# Antibody substitutions at a charged loop and helix of Topoisomerase I damage affected protein 2

This site on Topoisomerase I damage affected protein 2 from Komagataella poses a problem of mixed chemistry. An acidic loop adjoins a helical surface carrying both positive and negative charges among small and hydrophobic residues, so a side chain suited to one patch may be repelled by the next.

Target sequence: MKIEETKQINIESLPLEKDLLVEKIKSAVEDPELELGPELVKKLISEILGELTSKSSLHKFFVNVVRIQGVEGDNLNICNTSGGHWDQHKDGLLNFKVEVEGGILMVSIVWLRSQ

Starting antibody Fv: VH: EVQLQQSGPELVQPGASVKISCKTSGYGVEKLTTHWVKQSHGKSLEWIGGIKMRNGETSYKQSFKDKATLTVDKSSSTAYMELNSLTSEDSAVYYCATLGFSYWGQGTLVTVSA VL: DILLTQSPAILSVSPGERVSFSCRASQSVIYSLHWFQQRINGSPRLLIEYGDILRSGIPSRFSGSGSGTDFTLTINSVESEDIADYYCQQQLSLPFTFGSGTKLEIK

The two are predicted to dock like this:
């Protein structure tokens, strides 16, 4: 299992330590009771959003996960590009590429400060 | 495939203790968490706690912390729940479950008689 | 603790009818809501995970929907074997909690 941060925008505005999110991703994908599949993705989204919302009531959050199966060991060139029209001082984005046995998870986390 | 086999029904006196077993068989069972659930007559299901089969790490619902003790015997893939200081309110069917509640034991009826 | 409120307590329907079971959480569980069936004298049986994911081996007449606080289990066309109690459960935060159940009766 390998977790690679592929993009960050305005990380200092994230309402919690990034390492907490990495821990949540690691814990979810290392759960021996779950295989790579739709259940794992829903668990991952729920845990990330649960942690984010517990740290801030002043943000809206969006989490997107792309699950790619059946390609482990392939030389795939997978890119994820995101964009937003937002407040460059308050809002941001964090992308991860998570390589696991059986596939890849592309995780995008967006935070938007509510007024 | 995972299967859970629980010990048989118990008829016990108030103030006594009872120890219920849950034997897990199947592939990869040493990595699983065994959960325990209480179902009283006319009441819903209530989560008691869970124990990791690999290392014996436990979690408990607060109301059961002083009532239930979860242990595991790794060599036999058997989880145990001991209920102490039994009262009539402890009379219930007790289930074990694993793999995210995908597999359930058959239940163990505990009856605490006056 | 996250309270799960199921309604109604009893559903009474004819064979072939569509029926829906409601579960409302006291706070968001995001996707972490699961549905169980318990027939008389039986153990609970997992039907739906994470709001809408049907377990392998469960008939396709069962489906789930919802996220956050409001969740629904639906049986598209009720059969006599579906007579049971139905429970929702959240697994987002400890302690895990169950709803009080809805009893399905067939007229």
């Amino acid at each position: 299992m390998k977790i690679e941060e592929t993009k960050q925008i305005n990380i200092e505005s994230l309402p919690l330590e990034k390492d907490l999110l990495v821990e949540k991703i690691k814990s979810a994908v290392e759960d021996p009771e779950l295989e790579l599949g739709p259940e794992l993705v829903k668990k991952l989204i729920s845990e990330i959003l649960g942690e984010l919302t517990s740290k801030s009531s002043l943000h809206k959050f969006f989490v997107n996960v792309v699950r790619i199966q059946g390609v482990e060991g392939d030389n795939l060139n997978i890119c994820n590009t995101s964009g937003g029209h937002w407040d460059q001082h308050k809002d941001g984005l964090l992308n991860f590429k998570v390589e696991v046995e059986g596939g890849i998870l592309m995780v995008s986390i967006v935070w938007l400060r509510s007024q | 495939e995972v299967q859970l086999q629980q010990s048989g029904p118990e008829l016990v006196q108030p103030g006594a203790s009872v120890k219920i077993s849950c034997k897990t068989s199947g592939y990869g069972v040493e990595k699983l968490t065994t959960h325990w659930v209480k179902q009283s007559h006319g009441k819903s299901l209530e989560w008691i706690g869970g124990i990791k089969m690999r290392n014996g790490e436990t979690s408990y619902k607060q109301s059961f912390k002083d009532k239930a003790t979860l242990t595991v015997d790794k060599s036999s893939s058997t989880a145990y729940m001991e209920l102490n200081s039994l009262t009539s309110e402890d009379s219930a069917v007790y289930y074990c479950a694993t793999l995210g509640f995908s597999y359930w034991g058959q239940g163990t009826l505990v009856t605490v008689s006056a | 603790d996250i309270l799960l409120t199921q309604s109604p307590a009893i559903l009474s329907v004819s064979p072939g009818e569509r029926v829906s079971f409601s579960c409302r959480a006291s706070q968001s569980v995001i996707y972490s809501l699961h549905w169980f069936q318990q027939r008389i004298n039986g153990s609970p049986r997992l039907l739906i995970e994470y709001g809408d994911i049907l377990r392998s081996g469960i008939p396709s007449r069962f489906s789930g929907s919802g996220s956050g606080t409001d969740f629904t289990l639906t049986i598209n066309s009720v059969e006599s074997e579906d007579i049971a109690d139905y429970y929702c459960q959240q697994q987002l935060s400890l302690p895990f909690t169950f709803g009080s159940g809805t009893k399905l009766e067939i007229k």

All structures were predicted, and every effect described comes from a computed assessment of the interface rather than from measurement. Numbering is sequential along each chain.

Initially, the heavy chain met target loop residues Pro32 and Glu33, while the light chain covered the helical surface from Pro38 to Leu49. Each trial was built on, and compared with, the best design so far.

## Trial 1: light-chain isoleucine 30 to phenylalanine and tyrosine 50 to aspartate

The pair ranked far worse, yielding no reliable complex. Ile30 had rested against target Ser46 and Leu49, and Tyr50 against Glu39, Lys42 and Lys43. Aspartate may have been repelled by Glu39, or phenylalanine may have been too bulky.

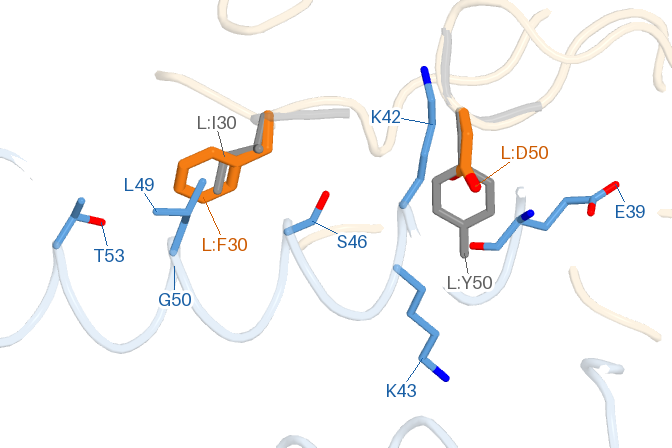
Light-chain Asp50 and Phe30 overlaid on the earlier pose near target Glu39, Lys42 and Leu49, with old side chains gray, new ones orange and target residues blue. In every panel, a dashed line is a polar contact in that particular model; the discussion ignores those that don't recur across predictions.

## Trial 2: heavy-chain leucine 99 to threonine and light-chain tyrosine 50 to histidine

The calculation disfavored this variant. Thr99 only grazed target Glu33, losing leucine's packing and backbone hydrogen bond, and heavy-chain Thr33 and Gly100 also lost their backbone bonds to that glutamate. His50 kept tyrosine's packing partners but not its backbone bond with target Lys42.

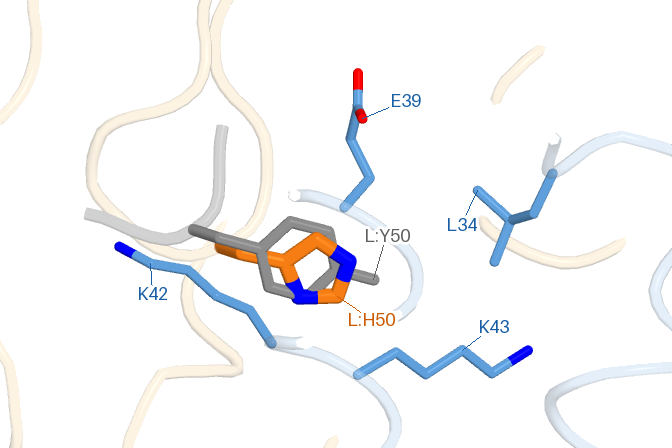
Light-chain tyrosine 50 to histidine, beside target Glu39, Lys42 and Lys43.

## Trial 3: light-chain tyrosine 31 to leucine and isoleucine 53 to phenylalanine

These substitutions underperformed severely in silico, leaving the pose uncertain. Tyr31 had packed against target Lys42 and Ile45, and Ile53 against Pro38, Glu39 and Lys42. Both flanks of Lys42 thus changed shape together.

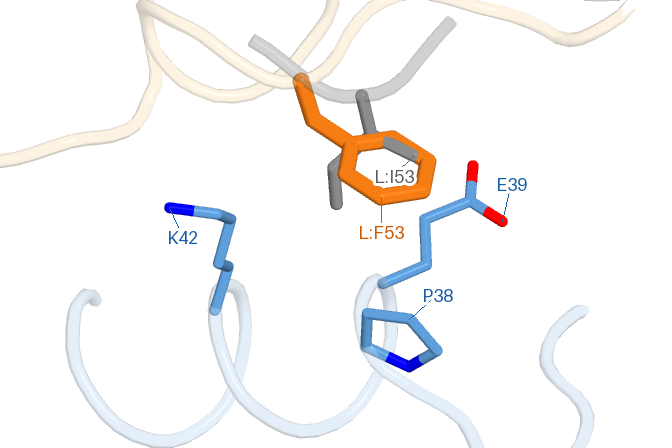
Light-chain isoleucine 53 to phenylalanine, with target Pro38, Glu39 and Lys42.

## Trial 4: heavy-chain lysine 31 to tryptophan and light-chain valine 29 to asparagine

This design ranked far worse and could not be placed dependably. Lys31 had leaned on target Pro32, whereas Val29 scarcely reached Ser46. Such sparse contacts do not explain the size of the loss.

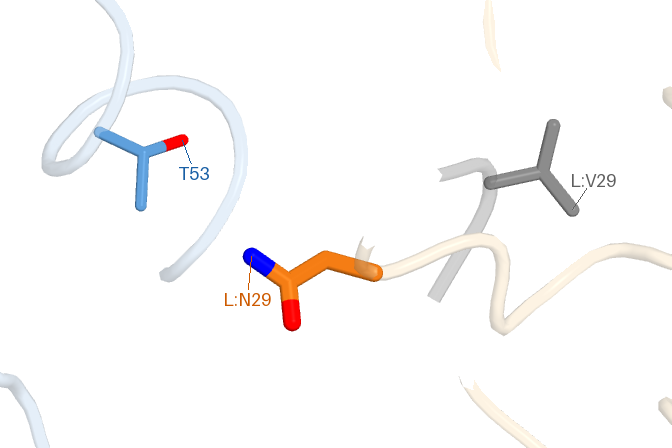
Light-chain valine 29 to asparagine, overlaid on the earlier pose with target Thr53.

## Trial 5: heavy-chain leucine 32 to valine and light-chain tyrosine 31 to serine

The calculation strongly disfavored the pair and settled on no credible pose. Both side chains shrank, plausibly giving up packing against target Glu33 on the heavy-chain side and Lys42 and Ile45 on the light-chain side.

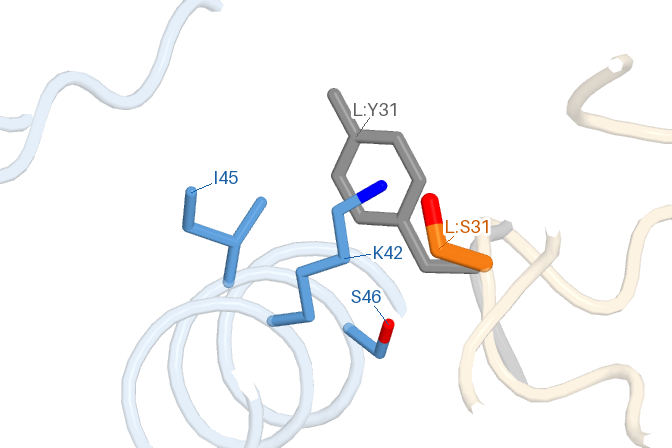
Light-chain tyrosine 31 to serine, overlaid on the earlier pose near target Lys42, Ile45 and Ser46.

## Trial 6: heavy-chain glycine 100 to asparagine and light-chain isoleucine 30 to serine

The variant ranked much worse, without a trustworthy complex. Gly100 had hydrogen-bonded to target Glu33 through its backbone. Asparagine may have disturbed that geometry, while serine offered little hydrophobic surface to target Leu49.

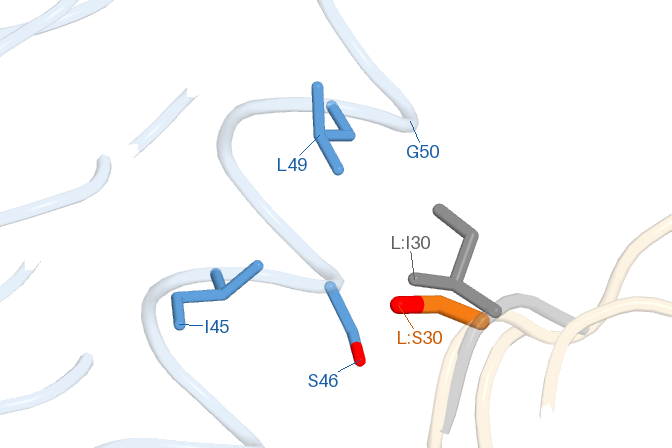
Light-chain isoleucine 30 to serine, overlaid on the earlier pose near target Ser46 and Leu49.

## Trial 7: heavy-chain leucine 99 to lysine and light-chain tyrosine 31 to isoleucine

This combination underperformed in silico. Lys99 kept the backbone bond to target Glu33 but not the packing; Ile31 packed against Lys42, Ile45 and Ser46 but lost the backbone bond to Ser46. Light-chain Ser32 gained a hydrogen bond to that serine, apparently too little to offset light-chain Leu92 leaving it and Tyr50 losing its bond with target Lys42.

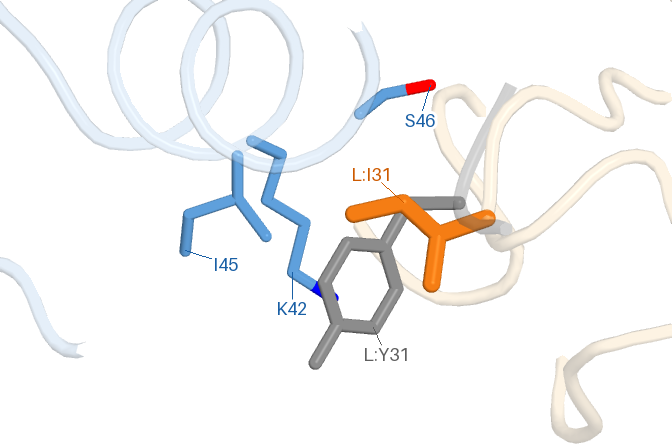
Light-chain tyrosine 31 to isoleucine, against target Lys42, Ile45 and Ser46.

## Trial 8: heavy-chain glycine 100 to glutamate and light-chain isoleucine 30 to proline

The pair was heavily disfavored, and its placement was unresolved. Glutamate would bring negative charge toward target Asp31 and Glu33, while proline could distort the light-chain loop facing Leu49.

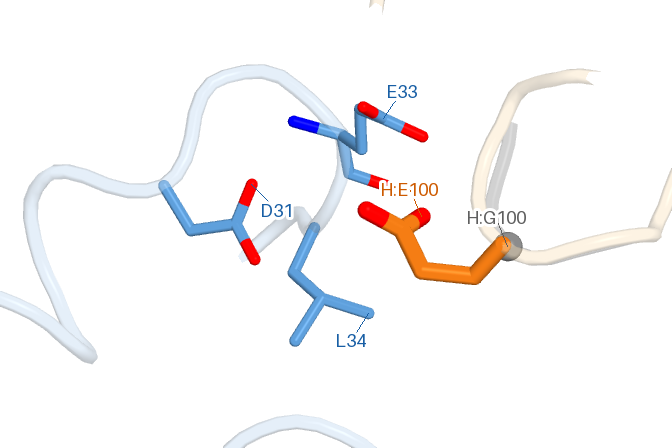
Heavy-chain glycine 100 to glutamate, overlaid on the earlier pose near target Asp31, Glu33 and Leu34.

## Trial 9: light-chain isoleucine 30 to arginine and serine 32 to phenylalanine

Ranking was far worse, with no convincing pose. Arginine replaced a hydrophobic partner of target Leu49 with a charge, and phenylalanine may have crowded Ser46, which the small serine had only brushed.

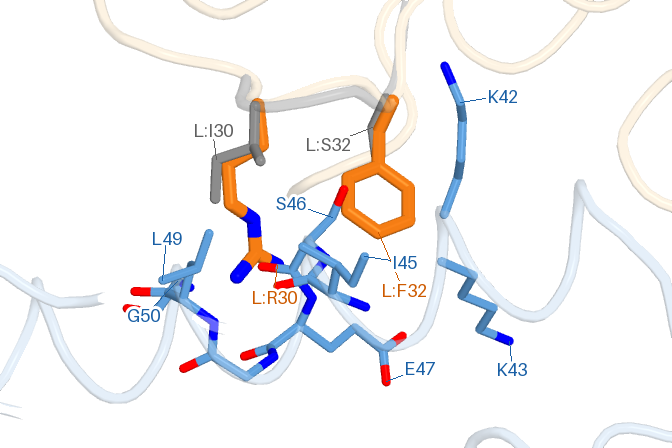
Light-chain Arg30 and Phe32 overlaid on the earlier pose near target Lys43, Ser46 and Leu49.

## Trial 10: heavy-chain leucine 99 to lysine and light-chain isoleucine 53 to leucine

This variant ranked better, and both substitutions were carried forward. Lys99 packed against target Glu33, though without leucine's backbone bond, and Leu53 retained contact with Pro38, Glu39 and Lys42. Positive charge plausibly suited the acidic loop, but lysine had also appeared in the disfavored trial 7, so it cannot be credited alone.

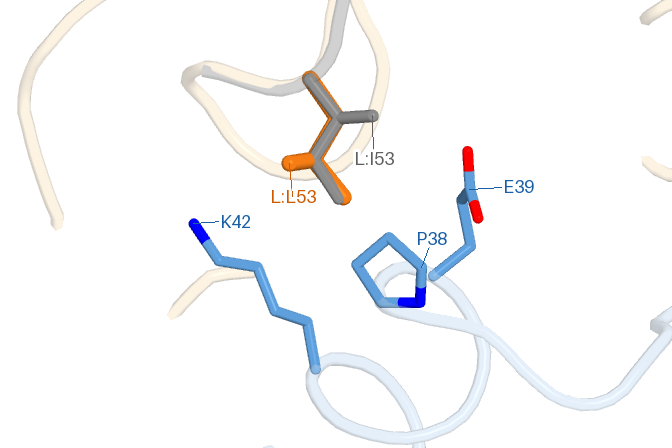
Light-chain isoleucine 53 to leucine, with target Pro38, Glu39 and Lys42.

## Trial 11: heavy-chain threonine 33 to valine and serine 102 to arginine

The pair outperformed the best design so far in silico and was retained. Val33 preserved the backbone bond to target Glu33 and added packing. Arg102 formed a salt bridge with target Glu35, where serine had made no lasting contact. Either addition could have contributed.

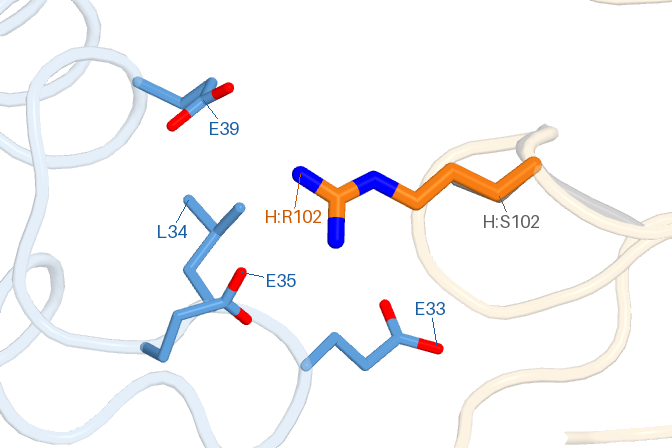
Heavy-chain serine 102 to arginine, near target Glu33, Glu35 and Glu39.

## Trial 12: heavy-chain lysine 31 to methionine and light-chain tyrosine 50 to lysine

The calculation strongly disfavored these substitutions and found no secure arrangement. Methionine removed a positive charge beside target Pro32 in the acidic loop. Lys50 replaced an aromatic ring with a charge that target Lys42 and Lys43 could repel.

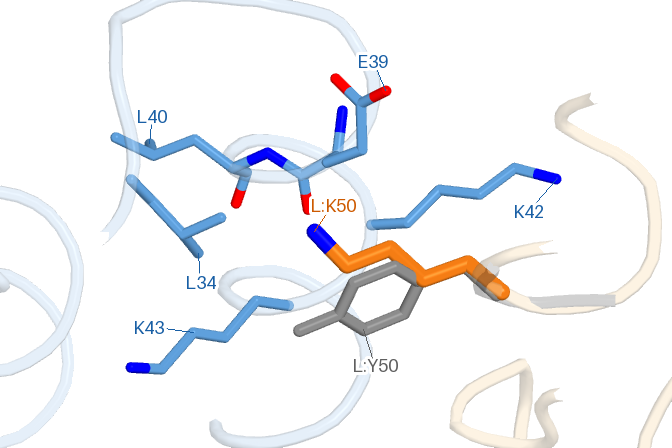
Light-chain tyrosine 50 to lysine, overlaid on the earlier pose near target Glu39, Lys42 and Lys43.

## Trial 13: heavy-chain arginine 102 to phenylalanine and light-chain aspartate 52 to glutamate

This design ranked worse. Phe102 made no persistent contact, forfeiting the bridge to target Glu35. Glu52 kept the salt bridge with target Lys42 and added packing, but light-chain Tyr50 lost its bond there and Glu49 its packing on target Glu39. The missing Glu35 bridge was a likely contributor.

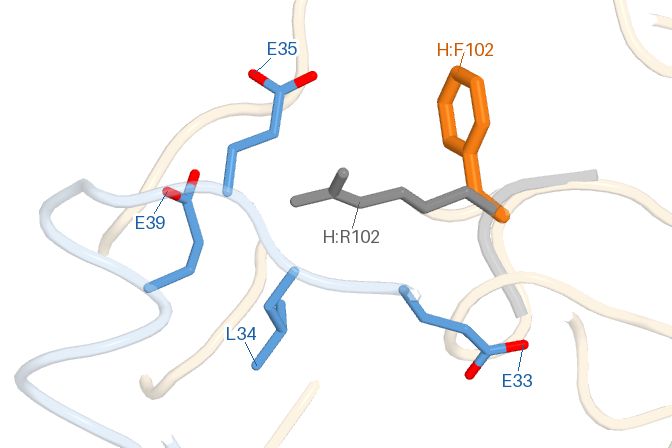
Heavy-chain arginine 102 to phenylalanine, near target Glu33, Glu35 and Glu39.

## Trial 14: heavy-chain glycine 100 to histidine and light-chain tyrosine 31 to leucine

The ranking was essentially unchanged, and neither substitution was kept. Gly100 had by now only skimmed target Glu33; His100 packed against Glu33 and Leu34 and hydrogen-bonded to Asp31. Leu31 reproduced tyrosine's contacts, suggesting that a ring was dispensable here, although a gain and a loss might have cancelled.

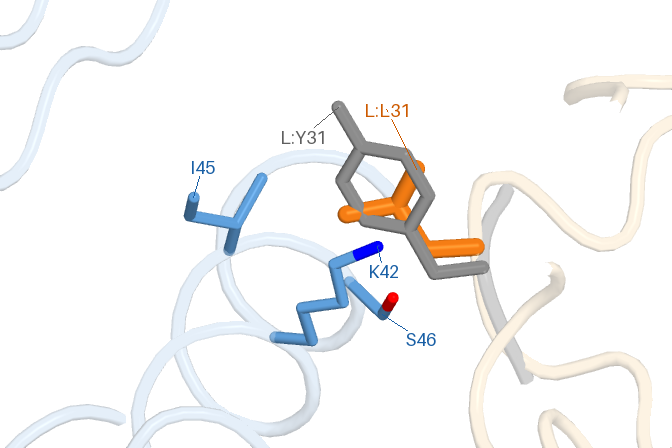
Light-chain tyrosine 31 to leucine, against target Lys42, Ile45 and Ser46.

## Trial 15: light-chain leucine 53 to glutamine and leucine 92 to isoleucine

The variant underperformed markedly in silico. Ile92 still met target Ser46, but polar Gln53 lost contact with Lys42, and light-chain Tyr50 lost its bond to that lysine. Looser packing there may have outweighed a new hydrogen bond from heavy-chain Arg102 to the backbone of target Glu33.

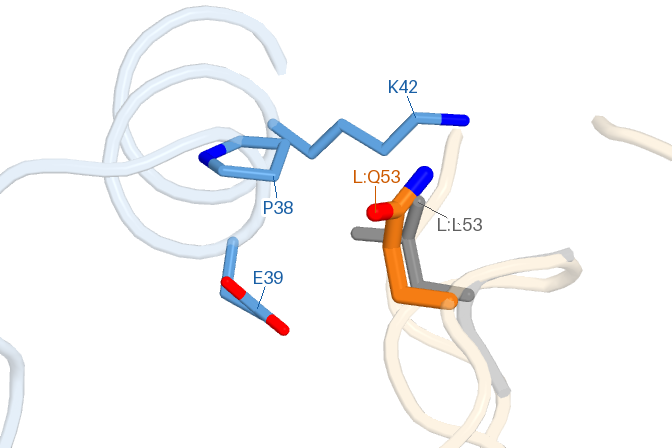
Light-chain leucine 53 to glutamine, with target Pro38, Glu39 and Lys42.

## Trial 16: heavy-chain glycine 100 to proline and light-chain serine 32 to arginine

The calculation disfavored this pair. Pro100, like glycine, hardly reached target Glu33, while Arg32 gained packing against Lys43 and Ser46 and a salt bridge with Glu47. These gains do not explain the decline; proline strain or repulsion from Lys43 might.

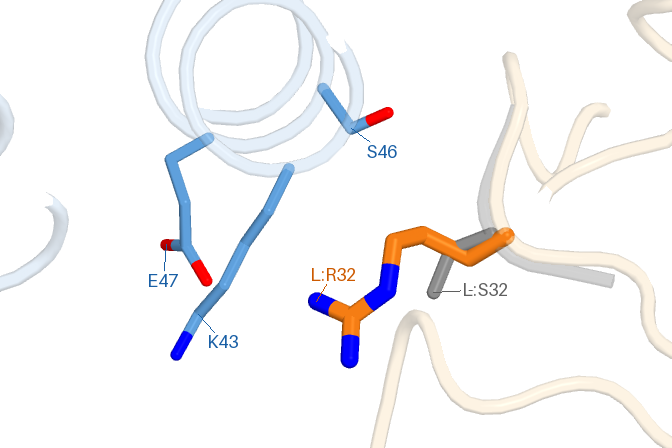
Light-chain serine 32 to arginine, with target Lys43, Ser46 and Glu47.

## Final design

The best design overall came from trial 11, combining heavy-chain Val33, Lys99 and Arg102 with light-chain Leu53. It ranked far better than the start, with a confidently predicted interface.

Final sequence: VH: EVQLQQSGPELVQPGASVKISCKTSGYGVEKLVTHWVKQSHGKSLEWIGGIKMRNGETSYKQSFKDKATLTVDKSSSTAYMELNSLTSEDSAVYYCATKGFRYWGQGTLVTVSA VL: DILLTQSPAILSVSPGERVSFSCRASQSVIYSLHWFQQRINGSPRLLIEYGDLLRSGIPSRFSGSGSGTDFTLTINSVESEDIADYYCQQQLSLPFTFGSGTKLEIK

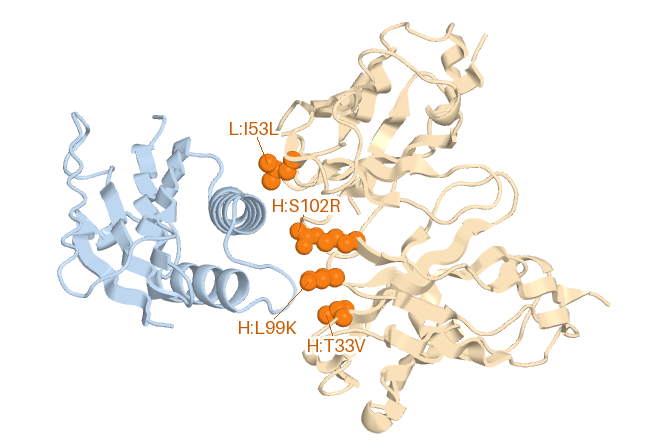
The final complex, with the target pale blue, the antibody pale orange and substituted side chains as orange spheres.

## What the predictions favor

At the acidic loop, the predictions favor heavy-chain Val33 and Lys99 packing against target Glu33 and making backbone hydrogen bonds to it, supported by Leu32, with Arg102 reaching Glu35 and Lys31 resting on Pro32.

Along the helix, they favor surrounding target Lys42 with light-chain Tyr50, an acidic residue at 52, aliphatic Leu53 and a sizeable residue at 31, either tyrosine or possibly leucine. Light-chain Ile30 and Leu92 supply hydrophobic cover for target Ser46, with Ile30 extending to Leu49.

The changes to avoid are inferred from paired substitutions: replacing light-chain Ile30 or Tyr50, putting serine at light-chain 31 or a polar or aromatic residue at 53, placing an acid at heavy-chain 100, and removing Arg102. Extra contacts alone did not ensure a better ranking.